Fitting a minibinder to a nuclear transport factor 2 family protein

The starting design is a 66-residue minibinder that lays its second helix across the beta strands of its target, a nuclear transport factor 2 family protein from Actinomycetes.

Target sequence, possibly one domain of the protein: MSTDDIATRYVALWNEAEPTARRTRIEELFAVDGMQVLVDPPAEARKAAAELAIPAPPLGVHGYDALDRRVTRAYEMFLASGEYVFAAAGPAVELPANTVGVAWTMNRRDDGTPQGGGFDLLALDADGRIVSDHQFIEGSR

Starting binder: SMEAQVEDFIRRLAASPGRQVLDLPVKNPDSASERSVVRFLRYKYPELKDVRIELDKKAGVLRFTR

Folding the sequences together gives this model.
């Protein structure tokens, strides 16, 4: 699977509206013990983690069930209205440690105007599956 | 490979007190967040904690300097 293929499929996961298809995409993209962590998460996410006595940054999830909940929550929070869509913000970046960098934006559907964005570092295993996803959301600094 | 070049640089850091430089070519540098890449690389390679890491987007390289 090429670097650009993984970036395209990664963004497609976050845009997937159908819960069963979403879970299938997670299992195809992530290693079984794969994880995602939000590095320097937005203030709302840090506050929620503190209220649950979870360490603030990084706010991480591990394994398919937790990944599914994370992606589902993001879809419901940002995309379910139909107003927005995630998109790749340029070609993927190849990095050391078998890692792919994916820049992305959240765009208005009606005119394509970016409303937010981020950069994810996807470390891959030998089979090309995501072992760790370090997500940096822009505008949360 | 990029991994091999970084590992060789780390070996050079351990073997030599002098200035060490690695210019690692990167495709699509304009897509990358320097802050994010640097923080990730130091997470993956703790040996780089005292190494200056810069993304030179015009030259298309990650530059490691100690």
């Amino acid at each position: 699977m090429s670097t650009d293929d993984i970036a395209t499929r990664y963004v497609a996961l976050w845009n997937e509206a159908e819960p069963t298809a979403r879970r299938t995409r997670i299992e195809e993209l992530f290693a079984v013990d794969g994880m995602q962590v939000l590095v320097d998460p937005p203030a709302e996410a840090r506050k929620a983690a503190a209220e649950l006595a979870i360490p603030a940054p990084p706010l991480g999830v591990h394994g398919y069930d937790a990944l599914d909940r994370r992606v589902t929550r993001a879809y419901e929070m940002f995309l379910a209205s139909g107003e927005y869509v995630f998109a790749a913000a340029g070609p993927a970046v190849e990095l050391p440690a078998n890692t792919v960098g994916v820049a992305w934006t959240m765009n208005r559907r009606d005119d394509g105007t970016p409303q937010g964005g981020g950069f994810d570092l996807l470390a891959l295993d030998a089979d090309g599956r995501i072992v760790s996803d370090h997500q940096f959301i822009e505008g949360s600094r | 490979s990029m991994e091999a070049q970084v590992e060789d640089f780390i070996r050079r850091l351990a073997a030599s007190p002098g200035r060490q430089v690695l210019d690692l070519p990167v495709k699509n540098p304009d897509s990358a967040s320097e802050r994010s890449v640097v923080r990730f690389l130091r997470y993956k390679y703790p040996e780089l904690k005292d190494v200056r890491i810069e993304l030179d987007k015009k030259a298309g390289v990650l530059r490691f300097t100690r």

Along that helix, the binder's Ser33, Ser36 and Val37 gather around target Phe119, while binder Phe40 rests against target Thr99, Leu121 and His134. Binder Arg35 and Arg39 form salt bridges with target Asp40. The first helix meets the target from Glu94 to Ala97, and a binder loop reaches target Pro91 and Ala92.

However plausible they look, the structures and binding effects here are computed, not measured. Each round mutates the parent, meaning the best design so far, and is judged against it.

Problem 1. Binder Met2, in the first helix, lies against target Glu94, Leu95 and Pro96. What does M2F do?

Solution. The mutant is a poorer predicted binder, and the parent stays. It cannot be placed reliably on the target. Perhaps a rigid ring fits this arrangement less easily than flexible methionine.

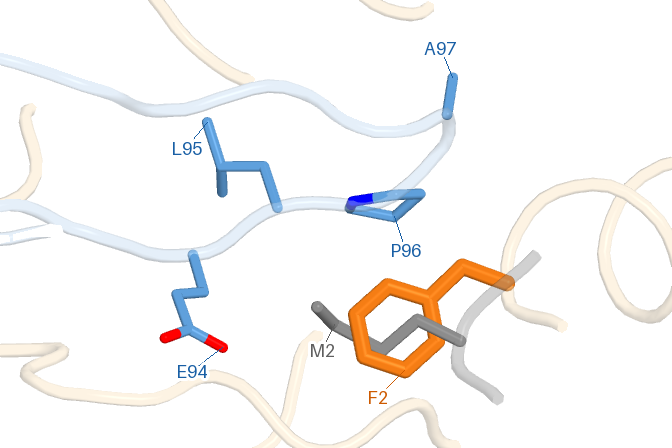
M2F near target Glu94 to Ala97, with the old side chain gray, the new one orange and target residues blue. Throughout, dashed lines are the polar contacts of just the one model drawn; only those that persist from model to model count as bonds in the text.

Problem 2. Next door, binder Glu3 touches target Ala97. How does E3H fare?

Solution. Predicted binding is about the same, so the mutation is not kept. Histidine only grazes Ala97, and binder Leu24 loses target Pro96, suggesting that neither contact is decisive here.

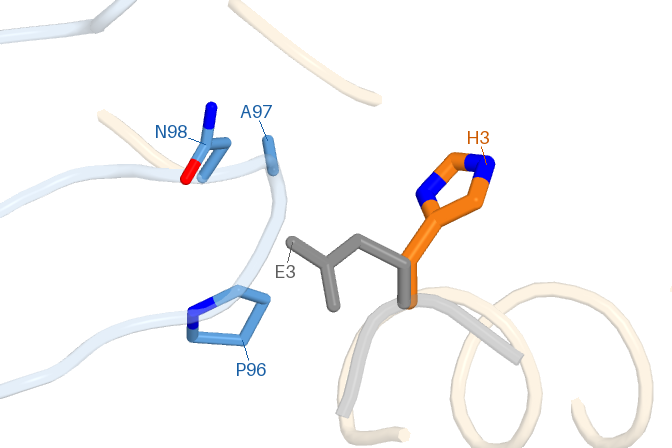
E3H beside target Pro96, Ala97 and Asn98.

Problem 3. Binder Val21, in the first strand, has no lasting contact with the target. Does V21I matter?

Solution. This is a comparable predicted binder, and the parent stands. Isoleucine also stays off the interface. The salt bridge from binder Arg35 to target Asp40 disappears at no evident cost.

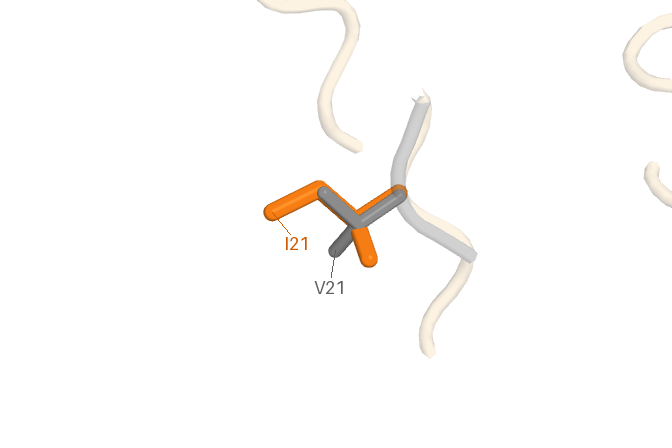
V21I, with no target residue near enough to draw.

Problem 4. Binder Asp23, in the first strand, is off the interface, while Ser33 meets target Phe119. What comes of D23E/S33T?

Solution. The pair makes a far poorer predicted binder, with no dependable bound structure, and is dropped. Threonine's extra methyl may crowd Phe119 or strain the helix, but the two mutations cannot be judged separately.

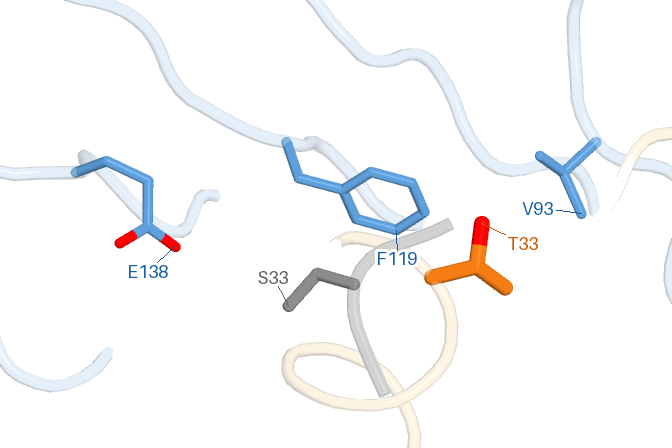
S33T with target Val93, Phe119 and Glu138.

Problem 5. Binder Pro29 sits in the loop before the second helix, without a regular target partner. What happens with P29M?

Solution. It is a better predicted binder and becomes the parent. Met29 settles against target Val93, and the binder shifts. Its Val26 now meets target Leu95, and its Lys27 lies along target Glu94, forming a backbone-to-backbone hydrogen bond. The first helix gives up contacts with target Glu94, Pro96 and Ala97.

Methionine offers a nonpolar partner to a nonpolar valine, and removing proline frees the backbone. Either could help the loop engage the target strand.

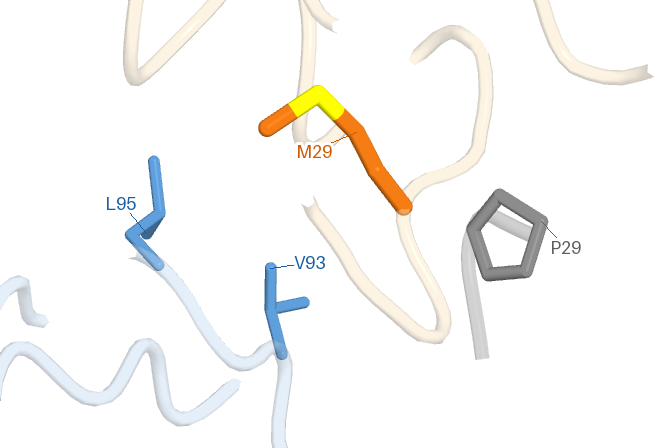
P29M beside target Val93 and Leu95.

Problem 6. Binder Ser1 brushes target Ala97, and binder Val37 rests on target Leu95 and Phe119. What does S1W/V37T bring?

Solution. The result is a poorer predicted binder and is set aside. Trp1 reaches target Ala123 and Val131, but Thr37 only skims Leu95, Phe119 and Leu121. A hydroxyl in that greasy patch is a plausible cause, though the tryptophan may share the blame.

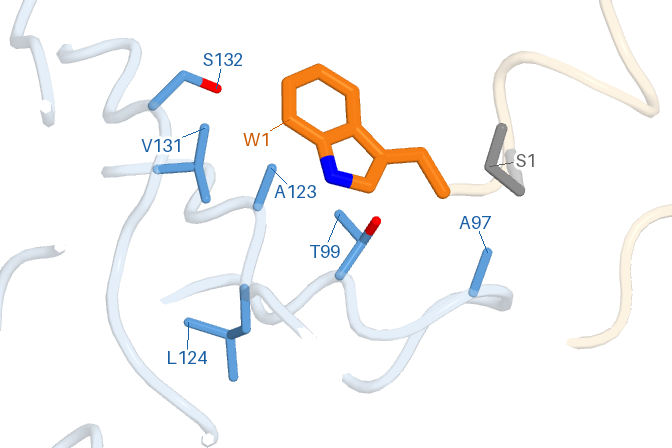
S1W among target Ala97, Thr99, Ala123 and Val131.

Problem 7. In the current parent, binder Met2 contacts just Leu95 on the target. How does M2F do here?

Solution. It is neither a better nor a poorer predicted binder, so methionine stays. Phe2 meets target Pro96 and Thr99, while binder Val37 loses Leu95. The shifted binder seems to accommodate the ring without profiting from it.

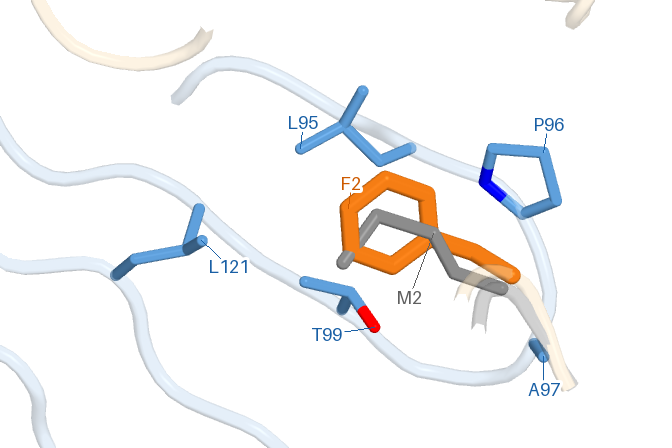
M2F with target Leu95, Pro96, Thr99 and Leu121.

Problem 8. Binder Val37 touches target Leu95 and Phe119, while binder Arg39 leans on target Phe136 and pairs with Asp40. What follows from V37I/R39M?

Solution. A poorer predicted binder emerges, and the parent is retained. Ile37 keeps valine's partners, and Met39 touches target Pro42 and Phe136, but the salt bridge is gone and binder Met2 leaves Leu95. Losing the charge pair may be the cost, although the bulkier isoleucine cannot be ruled out.

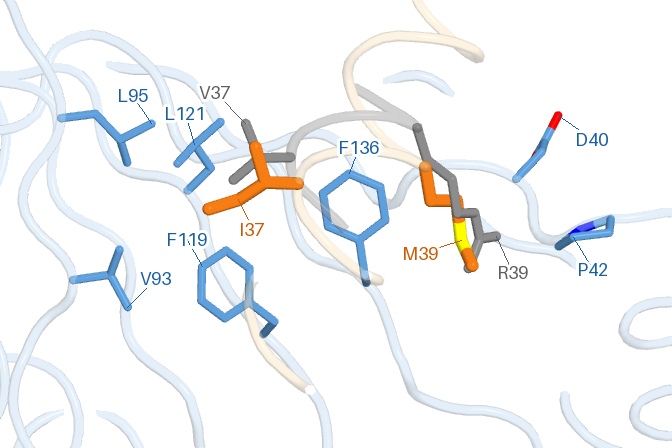
V37I/R39M with target Asp40, Pro42, Leu95, Phe119 and Phe136.

Problem 9. In the binder's loop, Asn28 sits against target Pro91 and hydrogen bonds to the backbone of Ala92. What is the effect of N28T?

Solution. Threonine gives a far poorer predicted binder that finds no convincing position, so asparagine stays. Threonine can form hydrogen bonds too, but it is shorter and branches early, so it probably cannot reproduce this one.

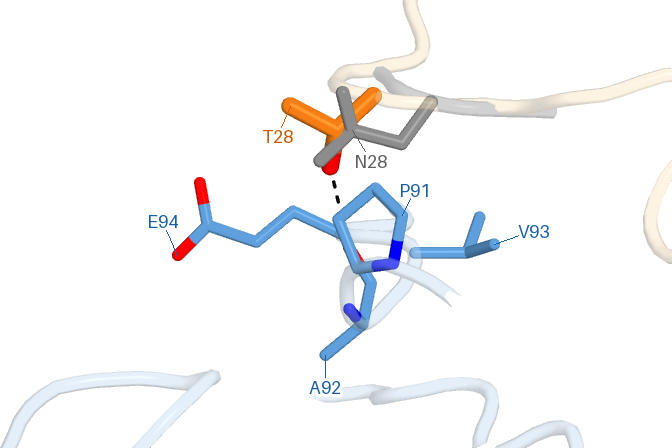
N28T beside target Pro91 to Glu94.

Problem 10. Binder Glu47 lies in a loop with no consistent target contact. What does the charge reversal E47K do?

Solution. Predicted binding hardly moves, and the parent remains. Lysine finds no partner either, so this position's charge appears to matter little.

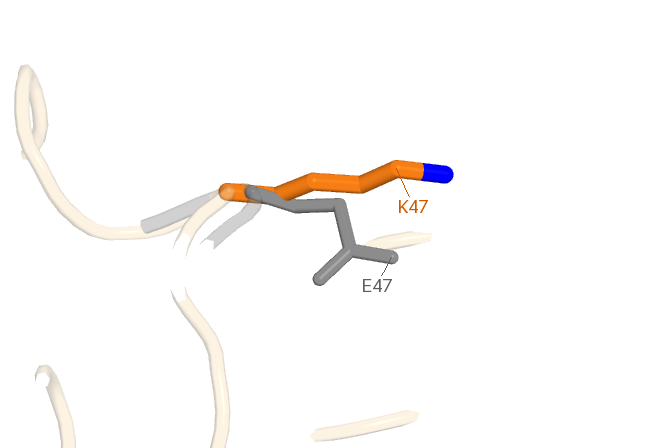
E47K, with no target residue close enough to show.

Problem 11. Binder Met29 covers target Val93, and binder Ser33 adjoins target Phe119. How does M29W/S33H turn out?

Solution. It is a much poorer predicted binder, lacking any trustworthy placement, and is discarded. Two new rings may be more than this stretch of interface can hold, though either alone could be responsible.

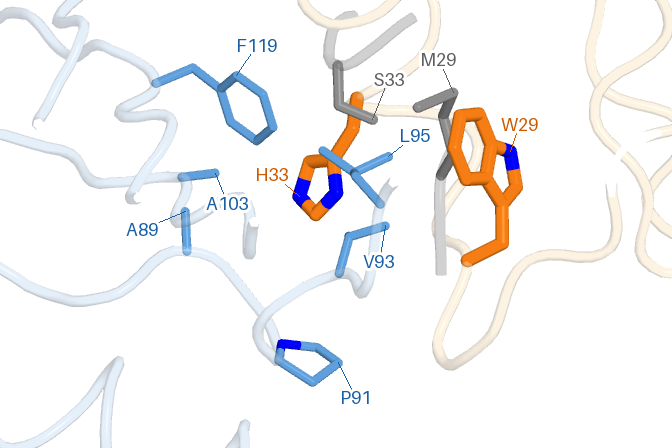
M29W/S33H near target Pro91, Val93, Leu95 and Phe119.

Problem 12. Binder Leu24, in the first strand, touches target Pro96. What about L24M?

Solution. The two are similar predicted binders, so leucine stays. Met24 keeps the Pro96 contact, though binder Met2 slips off target Leu95. Either nonpolar side chain seems adequate against the proline ring.

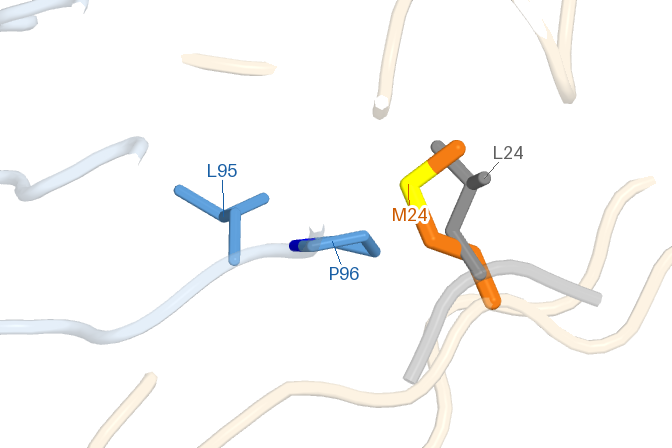
L24M beside target Leu95 and Pro96.

Problem 13. Binder Asn28 still contacts target Pro91 and bonds to the Ala92 backbone. How does N28D compare?

Solution. This is a far poorer predicted binder, with no reliable docking, and it goes no further. Aspartate has nearly asparagine's shape, but it is charged and lacks the amide's hydrogen bond donor. Taken with N28T, this suggests that the site needs both the reach and the donor of asparagine.

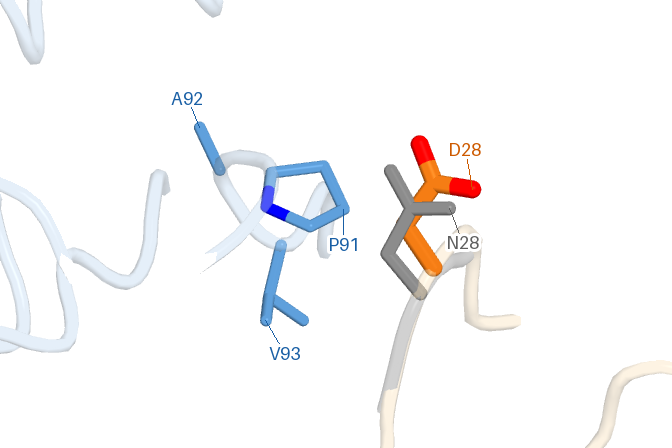
N28D with target Pro91, Ala92 and Val93.

Problem 14. Binder Lys27 lies against target Glu94, their backbones hydrogen bonded, and binder Val37 meets target Leu95 and Phe119. What does K27G/V37M yield?

Solution. It yields a much poorer predicted binder, and neither mutation is kept. Its position on the target is too uncertain to read contacts from. Glycine may loosen the loop, methionine may overfill valine's space, or both.

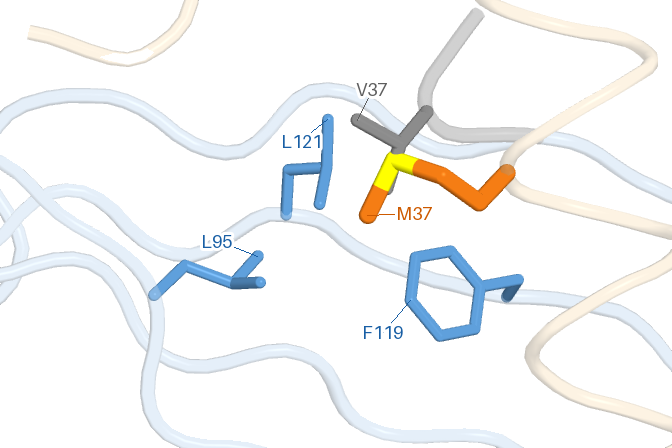
V37M among target Leu95, Phe119 and Leu121.

Problem 15. Binder Ser36, in the second helix, faces target Phe119 and Phe136. What happens with S36Y?

Solution. Tyrosine makes a better predicted binder, which becomes the parent. Tyr36 keeps both phenylalanine contacts and adds a hydrogen bond to target Glu138. Its ring likely covers the aromatic surface more fully than serine can, while carrying a hydroxyl out to the carboxylate.

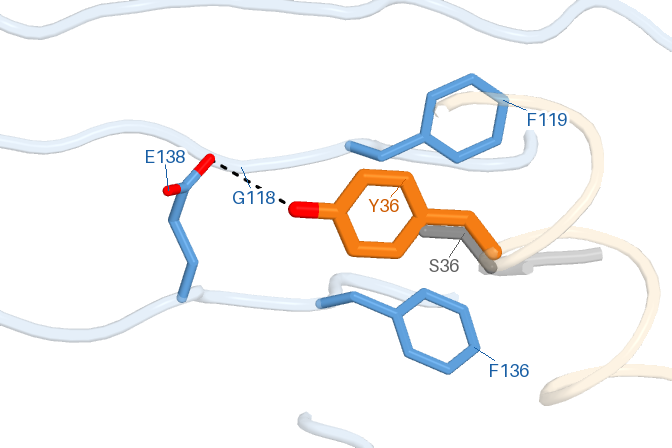
S36Y with target Gly118, Phe119, Phe136 and Glu138.

Problem 16. With Tyr36 in the binder, its Met2 still rests on target Leu95. What does M2F do now?

Solution. Predicted binding is essentially level, and the parent is unchanged. Phe2 touches target Leu95, Pro96, Thr99 and Leu121, so the contacts alone do not explain the lack of gain.

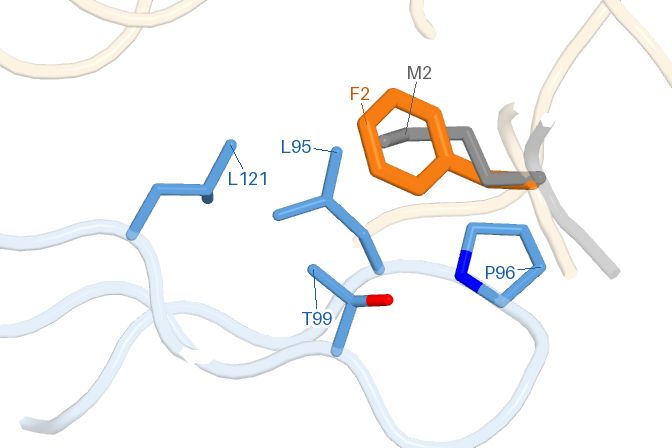
M2F facing target Leu95, Pro96, Thr99 and Leu121.

Problem 17. In the binder's first helix, Met2 meets target Leu95 and Gln5 grazes target Pro96. How does M2F/Q5I fare?

Solution. Together they give a better predicted binder, and both are kept. Phe2 lies against target Leu95 and Thr99, while Ile5 only brushes Pro96 and Ala97. Binder Pro25 gains target Pro96, and binder Val37 loses Leu95.

Since M2F alone makes no clear difference in this parent, Q5I matters, either by itself or in partnership with the ring. Its faint contacts do not show why, though it may alter how the first helix sits.

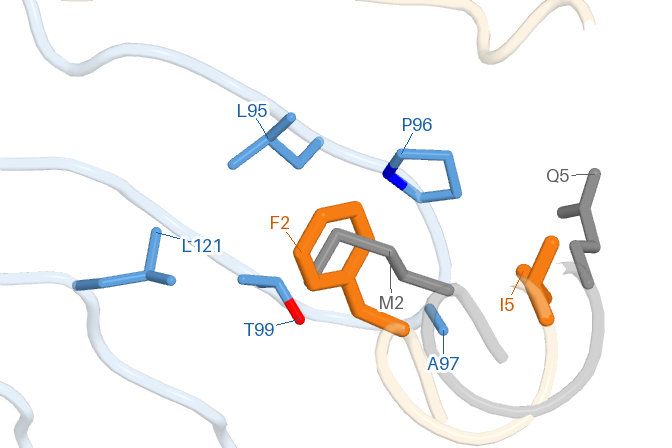
M2F/Q5I near target Leu95, Pro96, Ala97 and Thr99.

The best design overall is this last one, carrying M2F/Q5I/P29M/S36Y. It is a far better predicted binder than the start, with a confidently modelled interface.

Final binder: SFEAIVEDFIRRLAASPGRQVLDLPVKNMDSASERYVVRFLRYKYPELKDVRIELDKKAGVLRFTR

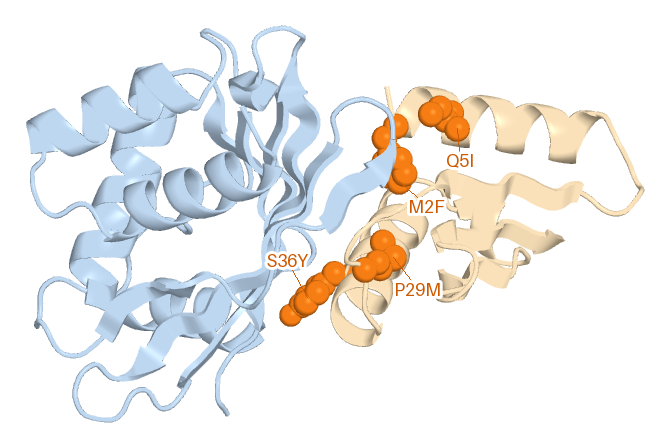
The final complex, with the target pale blue, the binder pale orange and side chains changed from the start as orange spheres.

The predictions favor a binder whose loop follows the target from Pro91 to Leu95. That means asparagine at binder position 28 for the Ala92 backbone, a flexible nonpolar methionine at 29 for Val93, a backbone hydrogen bond from position 27 to Glu94, and valine at 26 against Leu95.

On the binder's second helix, they favor a small serine at 33, tyrosine at 36 and a compact nonpolar valine at 37, all around target Phe119. Binder Phe40, never varied, covers target Leu121, His134 and Phe136. Binder Arg39 supplies a positive charge, paired with target Asp40 earlier and Glu138 in the final model. Near target Leu95 and Pro96, nonpolar side chains suit: leucine or methionine at binder position 24, and phenylalanine at 2 when accompanied by isoleucine at 5.

The clearest thing to avoid is replacing binder Asn28 with threonine or aspartate. With less certainty, because these mutations come in pairs, the predictions also disfavor larger residues at binder position 33, tryptophan at 29, glycine at 27, polar or bulkier residues at 37, and removing the charge at 39.